The surface that this binder covers belongs to N-glycosidase YbiA, a protein from Enterobacterales. It is a mixed patch: helices offering phenylalanine, tyrosine, glutamate and arginine side chains, flanked by loops rich in lysine, arginine and threonine. Our binder is a 78-residue miniprotein. Here are the two chains.

Target, YbiA: MSYRIYPNNETVSFRKTTEKWGGLSNMSRGYPLYVNNIPIQSSEILYQACRYPDYPEIQKEIITLSNPFEAKQVARYYEPKTRDGWKKNRVSIMKWCVRIKLCQNWESFFPLLNSTGNINIVEHSEKDLFWGARRESDGSFYGMNVLGRILMETREIARARGQDGFKFIPALQLDKFLLLGEPIKGTSTLKLGPSTGQTMELF
Binder, starting design: MRFTDEAFSSALFYFIEEFLDEDEDYMEDILSQFNIEKLKKAVKKFMERNGGKLSPKEKEYAERFLKFLDKFEKKKKK

This is the structural model for those sequences.
Amino acid sequence: MSYRIYPNNETVSFRKTTEKWGGLSNMSRGYPLYVNNIPIQSSEILYQACRYPDYPEIQKEIITLSNPFEAKQVARYYEPKTRDGWKKNRVSIMKWCVRIKLCQNWESFFPLLNSTGNINIVEHSEKDLFWGARRESDGSFYGMNVLGRILMETREIARARGQDGFKFIPALQLDKFLLLGEPIKGTSTLKLGPSTGQTMELF
Amino acid sequence: MRFTDEAFSSALFYFIEEFLDEDEDYMEDILSQFNIEKLKKAVKKFMERNGGKLSPKEKEYAERFLKFLDKFEKKKKK
Repeated sequence: MSYRIYPNNETVSFRKTTEKWGGLSNMSRGYPLYVNNIPIQSSEILYQACRYPDYPEIQKEIITLSNPFEAKQVARYYEPKTRDGWKKNRVSIMKWCVRIKLCQNWESFFPLLNSTGNINIVEHSEKDLFWGARRESDGSFYGMNVLGRILMETREIARARGQDGFKFIPALQLDKFLLLGEPIKGTSTLKLGPSTGQTMELF
Repeated sequence: MRFTDEAFSSALFYFIEEFLDEDEDYMEDILSQFNIEKLKKAVKKFMERNGGKLSPKEKEYAERFLKFLDKFEKKKKK
């Protein structure tokens, strides 16, 4: 992938989770996931857990967090235990995480994603030019913006295929694609109730 | 919060370092996701464990961070 320039007047950007498009951020709460029937509070937490398939205890430390900022720093602490091939596979893993987020949160996440229109989506980051892009003096964004590219791709696929195209997300075909020692299975939409996730656990 | 665990004191300093490089609006957005009392406790524990061995930067950043947390708490109380 290469660095790109995203013109200000043709770009939606997100940085703070409380902004209009803050839900596009992996750091946003309010988009819970269930993978192998295990609750995971955000796509960032799921993504960081995927780094440690050989260490169920590290995965457990990460997935029991509710705060994605904490999960990111816990993963940074355990960085030397990162799986083989992480740099090769992290984009595919992030795409999968975003698809799970959309699959299981269609009613809330698809309208947000769709509301970006037909223009560029940029993760605003002053430091991380791989996943995001920094704001330049002329108001444009410069970076690889890999998360923004994933979001734009997912937006177009979701529009073309509708919810039916996201009702089942297969596991990645990766060596050691594990969660707490078990193979990660395909993930389906969840039946939503008044207390999604909480009500389901009571019964 | 895991920052209070012994294993995470290095992770806490990484967080503080990145945090203090942000603008105040973004700082407040980040802090809205933490229990501030637990975060203050973790920072104080970090300072106590490394007290005689903290670099000048580590000491400065931890003290600046605690000061910001106190300011943020006062805003939350009104």

Everything you hear about structure and binding comes from a structure prediction model; nobody has measured any of it in an assay.

In the starting model, the binder's first loop runs along target residues Glu70, Val74 and Tyr77. Its first helix faces Gln73, Arg76 and Lys127. Its second helix sits over Arg15, Lys16, Thr17, Thr18, Arg29 and Phe69. The rest of the binder makes no listed contact with the target. Each mutant is compared with the running best, and a substitution is kept only if it ranks higher.

We begin on the second helix with I30R. Binder Ile30 rests against target Phe69, one greasy side chain on another. The arginine mutant is a far poorer predicted binder, so isoleucine stays. The model no longer settles on a convincing placement for the binder. A likely reason is that a charged side chain is a poor partner for the phenylalanine ring.

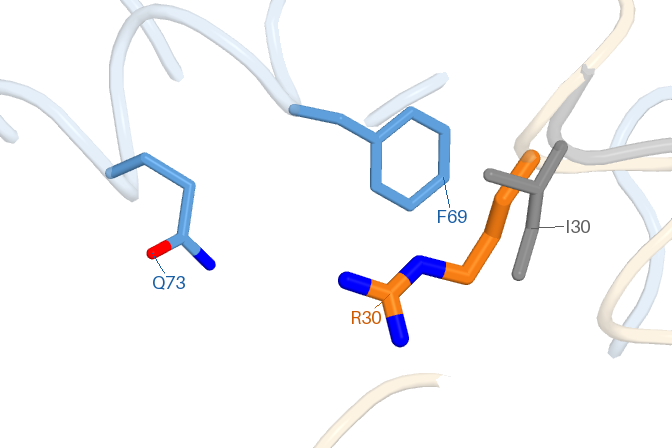
Binder substitution I30R near target Phe69 and Gln73, with the old side chain in gray, the new one in orange and the target in blue. These views use one predicted model apiece and draw its polar contacts as dashes; a bond that most other predictions lack is treated as absent in the text.

One helical turn back, we try D29L. Asp29 lies against target Lys16 and hydrogen-bonds to Thr17 and Thr18, through both their side chains and their backbones. Predicted affinity is much lower for the leucine mutant, and aspartate is retained. Again no trustworthy pose emerges. Leucine can neither hydrogen-bond to the threonines nor offer a negative charge to the lysine, which probably explains the drop.

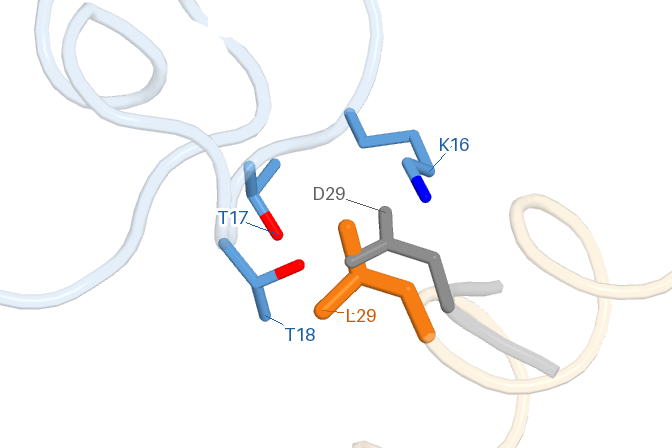
Binder substitution D29L, laid onto the earlier pose, near target Lys16, Thr17 and Thr18.

Now Q33E, near the end of the same helix. Gln33 touches target Arg29 and Phe69, and its side chain hydrogen-bonds to Arg29 and to the backbone of Met27. Glutamate is similar in size but negatively charged. The substitution is predicted to diminish binding severely, so it is dropped. The model finds no reliable pose, even with an arginine nearby. Perhaps the charge is badly placed so close to Phe69.

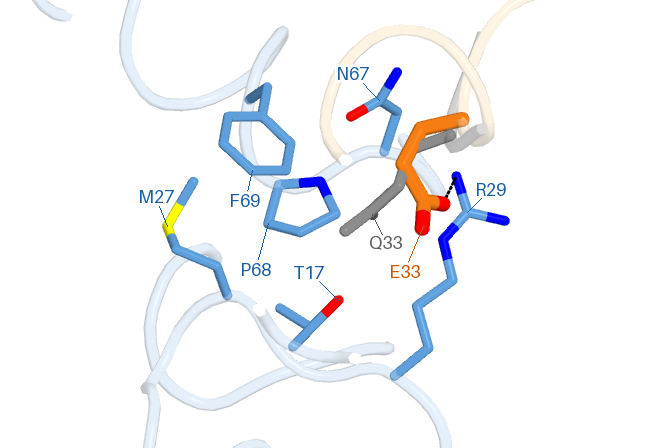
Binder substitution Q33E near target Thr17, Met27, Arg29, Asn67, Pro68 and Phe69.

Back to position 29 for a gentler change, D29N. The aspartate has the same partners as before: Lys16, Thr17 and Thr18. Asparagine keeps the size and the polarity but loses the charge. This mutant ranks lower, though not as dramatically as leucine did, and the running best is unchanged. The pose is uncertain here too. The missing negative charge beside Lys16 is the plausible culprit.

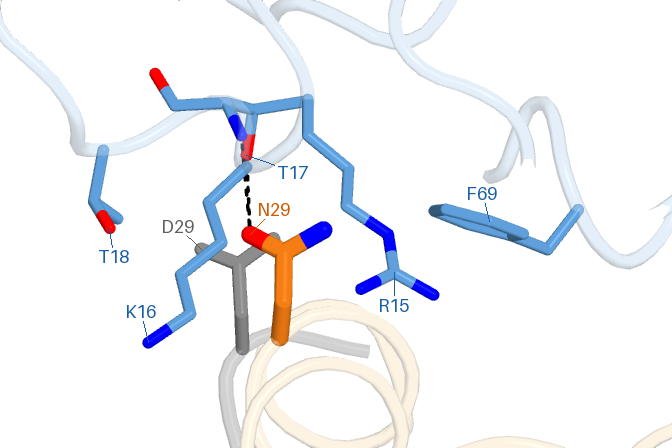
Binder substitution D29N near target Arg15, Lys16, Thr17, Thr18 and Phe69.

Next to the second helix, in a loop, sits Phe34, whose ring contacts target Asn67, Phe69 and Glu70. The substitution is F34G, which removes the side chain altogether. The glycine mutant is a much poorer predicted binder, and phenylalanine stays. The model loses its confidence in how the two proteins meet. With no side chain, glycine cannot replace the ring's contacts, and that loss is the likely reason.

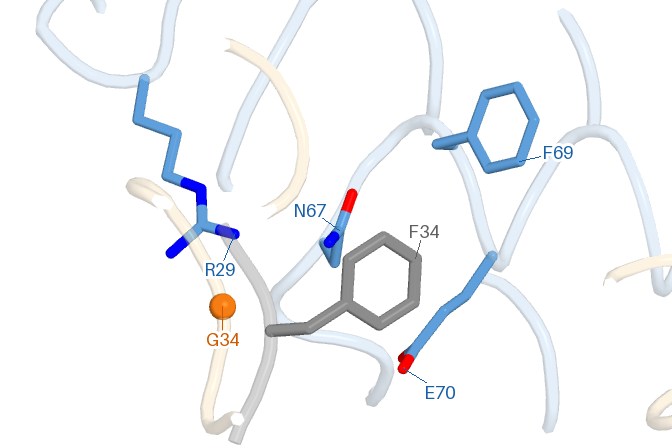
Binder substitution F34G near target Arg29, Asn67, Phe69 and Glu70.

At the other end of the interface, in the first loop, comes R2M. Arg2 forms a salt bridge with target Glu61, touches Leu65, and hydrogen-bonds to Glu70 through its own backbone. Predicted affinity is essentially level, so the substitution is not carried forward. Methionine keeps the backbone bond and moves onto Gln73 and Val74, while binder Ala11 loses its contact with Gln73. New nonpolar contact may compensate for the lost salt bridge.

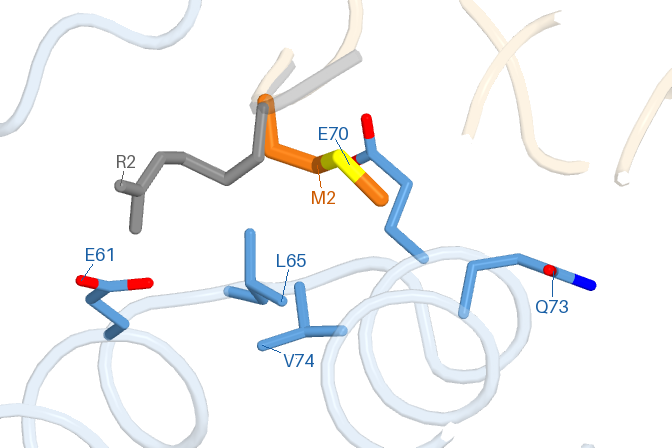
Binder substitution R2M near target Glu61, Leu65, Glu70, Gln73 and Val74.

On the first helix, Asp21 pairs with target Lys127 in a salt bridge. The substitution is D21Y, a bulky aromatic in place of a small acid. It is predicted to diminish binding, and aspartate remains. No dependable pose is returned for this mutant. Tyrosine carries no negative charge to answer the lysine, which fits the result.

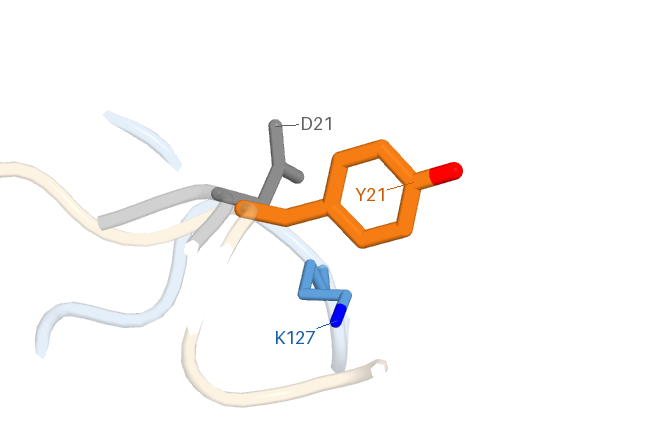
Binder substitution D21Y near target Lys127.

We return to position 33, this time with Q33F. Recall that glutamine hydrogen-bonds to Arg29 and the Met27 backbone, and also touches Phe69. Phenylalanine gives up that side-chain hydrogen bonding. The mutant ranks far higher, and Phe33 joins the running best. The new ring lies against Thr17, Arg29, Pro68 and Phe69, and the backbone bond to Asn67 survives. Nearby, binder Ser32 now hydrogen-bonds to Arg29, although Asp29 loses its bonds to Thr18. An aromatic side chain seems well matched to a pocket containing Phe69 and Pro68.

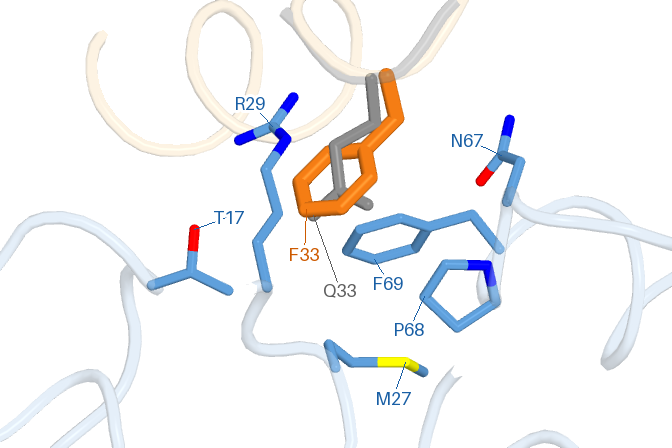
Binder substitution Q33F near target Thr17, Met27, Arg29, Asn67, Pro68 and Phe69.

With Phe33 in place, we test D29E. Asp29 now touches Lys16 and Thr17 and hydrogen-bonds to Thr17. Glutamate keeps the charge and adds length. It proves a poorer predicted binder, so aspartate holds its place. Curiously, the glutamate reproduces every one of the aspartate's contacts. The differences lie elsewhere: Arg2 loses its salt bridge with Glu61, and Phe3 and Phe8 each lose a contact. The extra length may fit less well, but the local contacts do not show why.

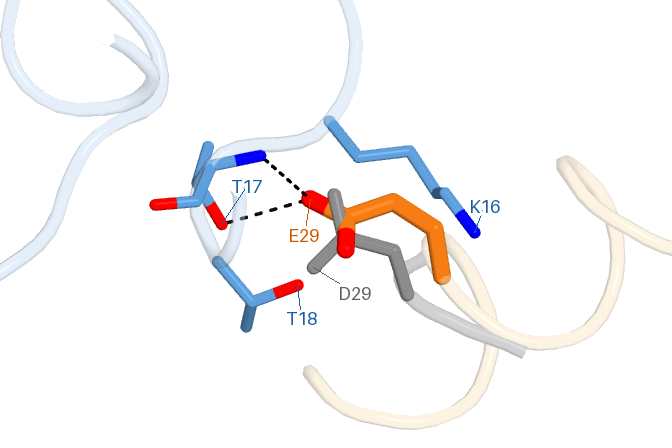
Binder substitution D29E, in the Phe33 background, near target Lys16, Thr17 and Thr18.

In the loop between the helices, Glu22 forms a salt bridge with target Arg15. The substitution is E22K, a reversal of charge. We might fear repulsion, yet predicted affinity hardly moves, and glutamate is kept. Lys22 has no lasting contact with the target. That suggests the original salt bridge contributes little to the prediction.

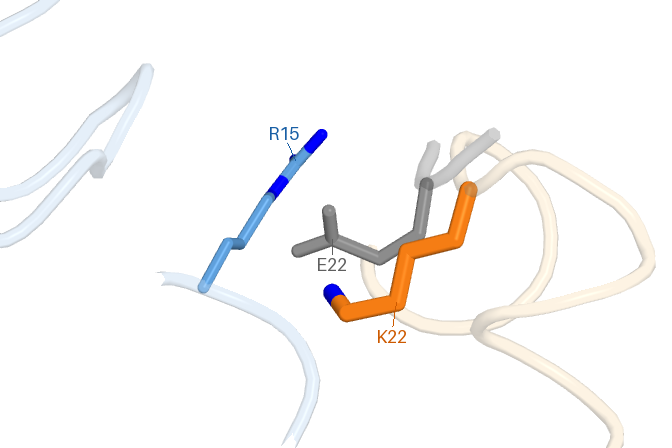
Binder substitution E22K near target Arg15.

Then S32D, on the second helix. Ser32 hydrogen-bonds to target Arg29 through both its side chain and its backbone. Aspartate could offer that arginine a full negative charge. Even so, the mutant ranks lower, and serine stays. The salt bridge with Arg29 does form, the backbone bond persists, and Asp29 even regains a bond to Thr18. On contacts alone this should look attractive, so they leave the result unexplained.

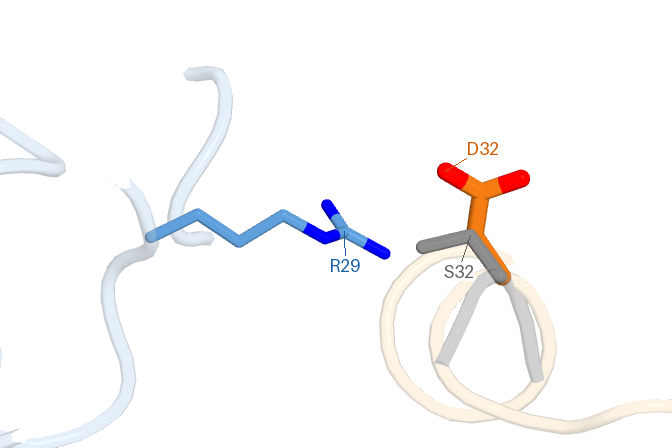
Binder substitution S32D near target Arg29.

Position 2 comes up again with R2H. In the running best, Arg2 lies against target Glu61 and forms a salt bridge with it. The histidine mutant is neither a better nor a poorer predicted binder, and arginine is retained. His2 touches Leu65 instead, while Phe8 loses contacts with Val74 and Tyr77. As with methionine, losing the salt bridge costs nothing visible, so this edge of the interface appears tolerant.

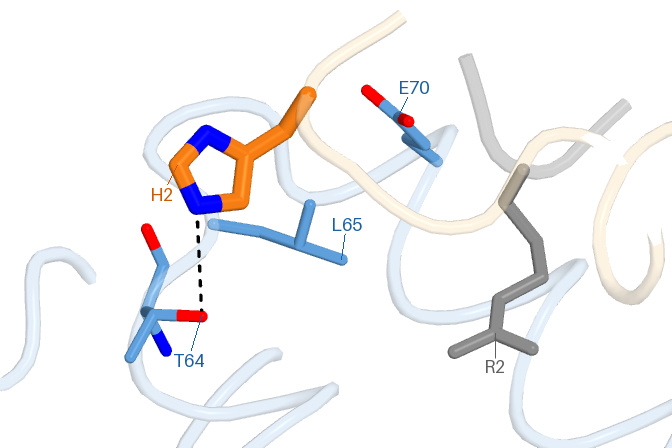
Binder substitution R2H, with the old binder laid onto the new pose, near target Thr64, Leu65 and Glu70.

Its neighbour is next, with F3Y. Phe3 sits against target Gln73, and tyrosine adds just a hydroxyl group to the ring. Predicted binding stays about where it was, so the substitution is set aside. The whole pose shifts: Tyr3 now meets Glu61, Ala7 and Phe8 find some new partners, and several old contacts disappear, including the Arg2 salt bridge. Gains and losses seem to cancel.

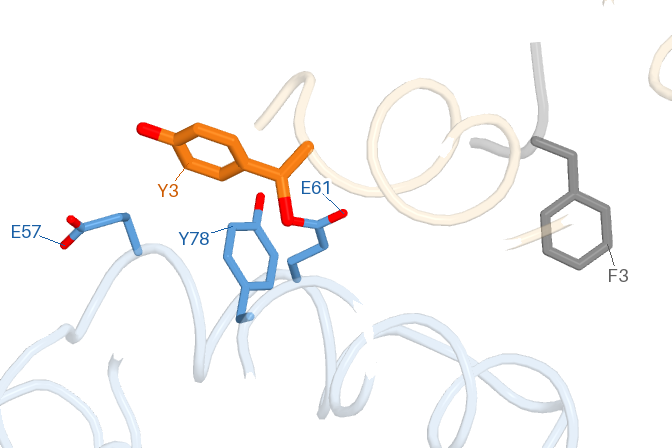
Binder substitution F3Y, with the old binder laid onto the new pose, near target Glu57, Glu61 and Tyr78.

Back in the loop between the helices, the substitution is E22Y. Glu22 still has its salt bridge with target Arg15, and tyrosine exchanges that charge for an aromatic ring. This mutant is predicted to boost binding, and Tyr22 is carried forward alongside Phe33. Yet the new ring only grazes Arg15. Phe3, far along the chain, gains contact with Glu70. Neither change clearly accounts for the improvement, so the cause stays open.

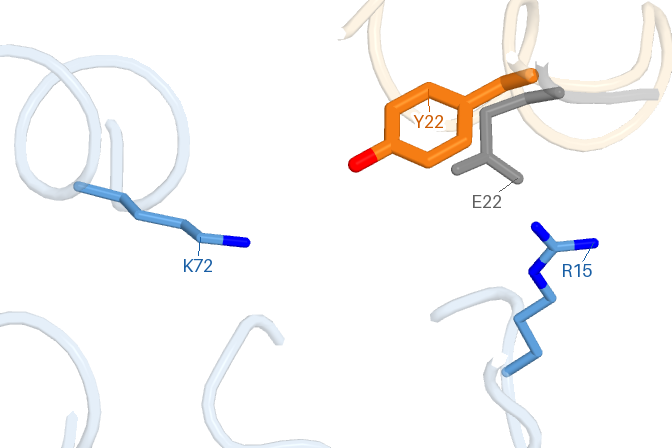
Binder substitution E22Y near target Arg15 and Lys72.

Since the background has changed, D29E gets another hearing. Asp29 again touches Lys16 and Thr17, with hydrogen bonds to Thr17. Once more the glutamate mutant ranks lower, and aspartate stays. Glu29 repeats all the local contacts, while Arg2, Phe3 and Phe8 lose some of theirs. The extra length remains a suspect, not a proven cause.

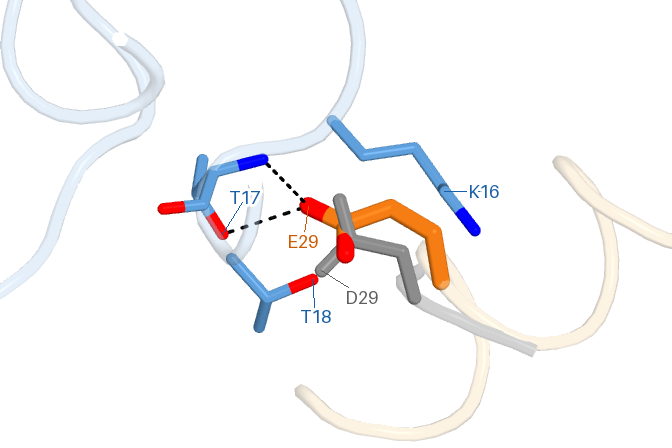
Binder substitution D29E, in the Phe33 and Tyr22 background, near target Lys16, Thr17 and Thr18.

The same position now receives its largest side chain, D29W. The partners at stake are still Lys16 and Thr17. Predicted affinity is far lower, and the running best stands. The model cannot place this mutant with confidence. Tryptophan is much bulkier than aspartate and has no negative charge for Lys16, so a poor fit is the natural inference.

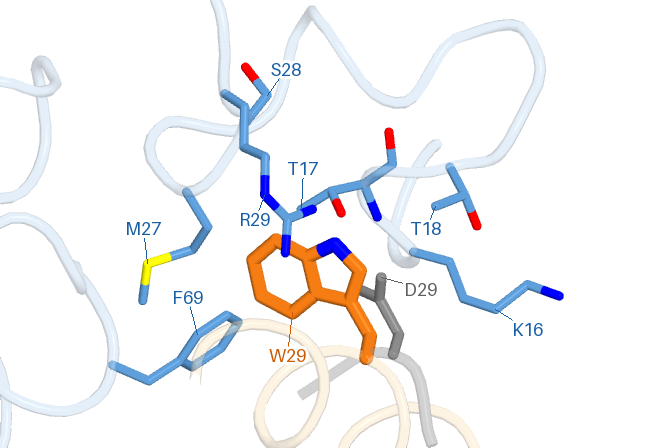
Binder substitution D29W, laid onto the earlier pose, near target Lys16, Thr17, Thr18, Met27, Ser28, Arg29 and Phe69.

At the start of the second helix, Tyr26 lies across target Arg15 and Lys16. The substitution is Y26D, an acid facing two bases. It is nevertheless predicted to diminish binding greatly, and tyrosine is kept. Asp26 does form a salt bridge with Arg15, but its contact with Lys16 is gone. The small acid probably cannot make up for the broad aromatic surface.

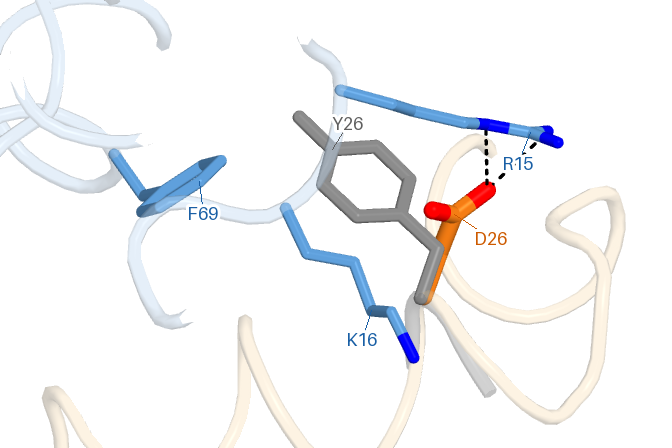
Binder substitution Y26D near target Arg15, Lys16 and Phe69.

At the start of the first helix, Ser10 makes only fleeting contact with target Tyr77. The substitution is S10T, which keeps the hydroxyl and adds a methyl group. The threonine mutant is a better predicted binder and becomes the running best. Thr10 now rests firmly against Tyr77. The added methyl probably supplies that contact.

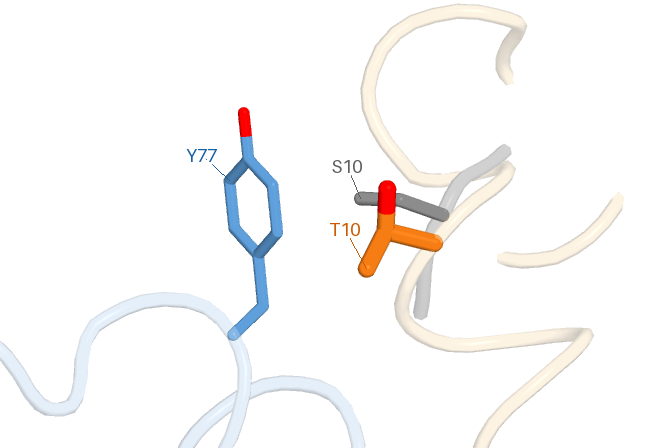
Binder substitution S10T near target Tyr77.

That mutant is the overall best. It carries S10T, E22Y and Q33F, and it ranks far higher than the starting design in predicted binding.

Binder, final design: MRFTDEAFSTALFYFIEEFLDYDEDYMEDILSFFNIEKLKKAVKKFMERNGGKLSPKEKEYAERFLKFLDKFEKKKKK

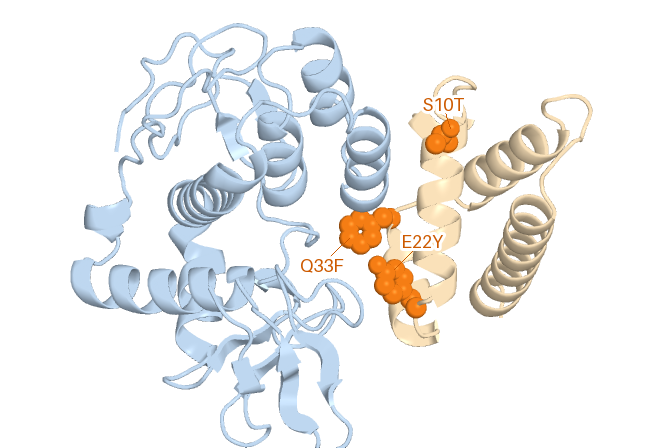
The whole final complex, with the target in pale blue, the binder in pale orange, and the side chains that differ from the start, at positions 10, 22 and 33, as orange spheres.

So what does this target want from a binder? The predictions favor a nonpolar cluster around target Phe69: isoleucine at binder position 30 and phenylalanine at 33 and 34. Charge at 30 or 33 fares badly, as does removing the side chain at 34. Beside it, the basic loop wants aspartate at 29. Asparagine, glutamate, leucine and tryptophan all rank lower there, so both charge and size seem to matter. Tyrosine suits 26 better than aspartate, even though the acid gains a salt bridge.

On the first helix, keep aspartate at 21, opposite Lys127, and prefer threonine to serine at 10, against Tyr77. Tyrosine is favored at 22, for reasons the contacts leave unclear. Positions 2 and 3 accept the changes tried without much effect. And be wary of adding charge just because an arginine is near: at 32, serine outranks aspartate despite the new salt bridge. The predictions reward a side chain that suits its whole surroundings, not merely one more contact.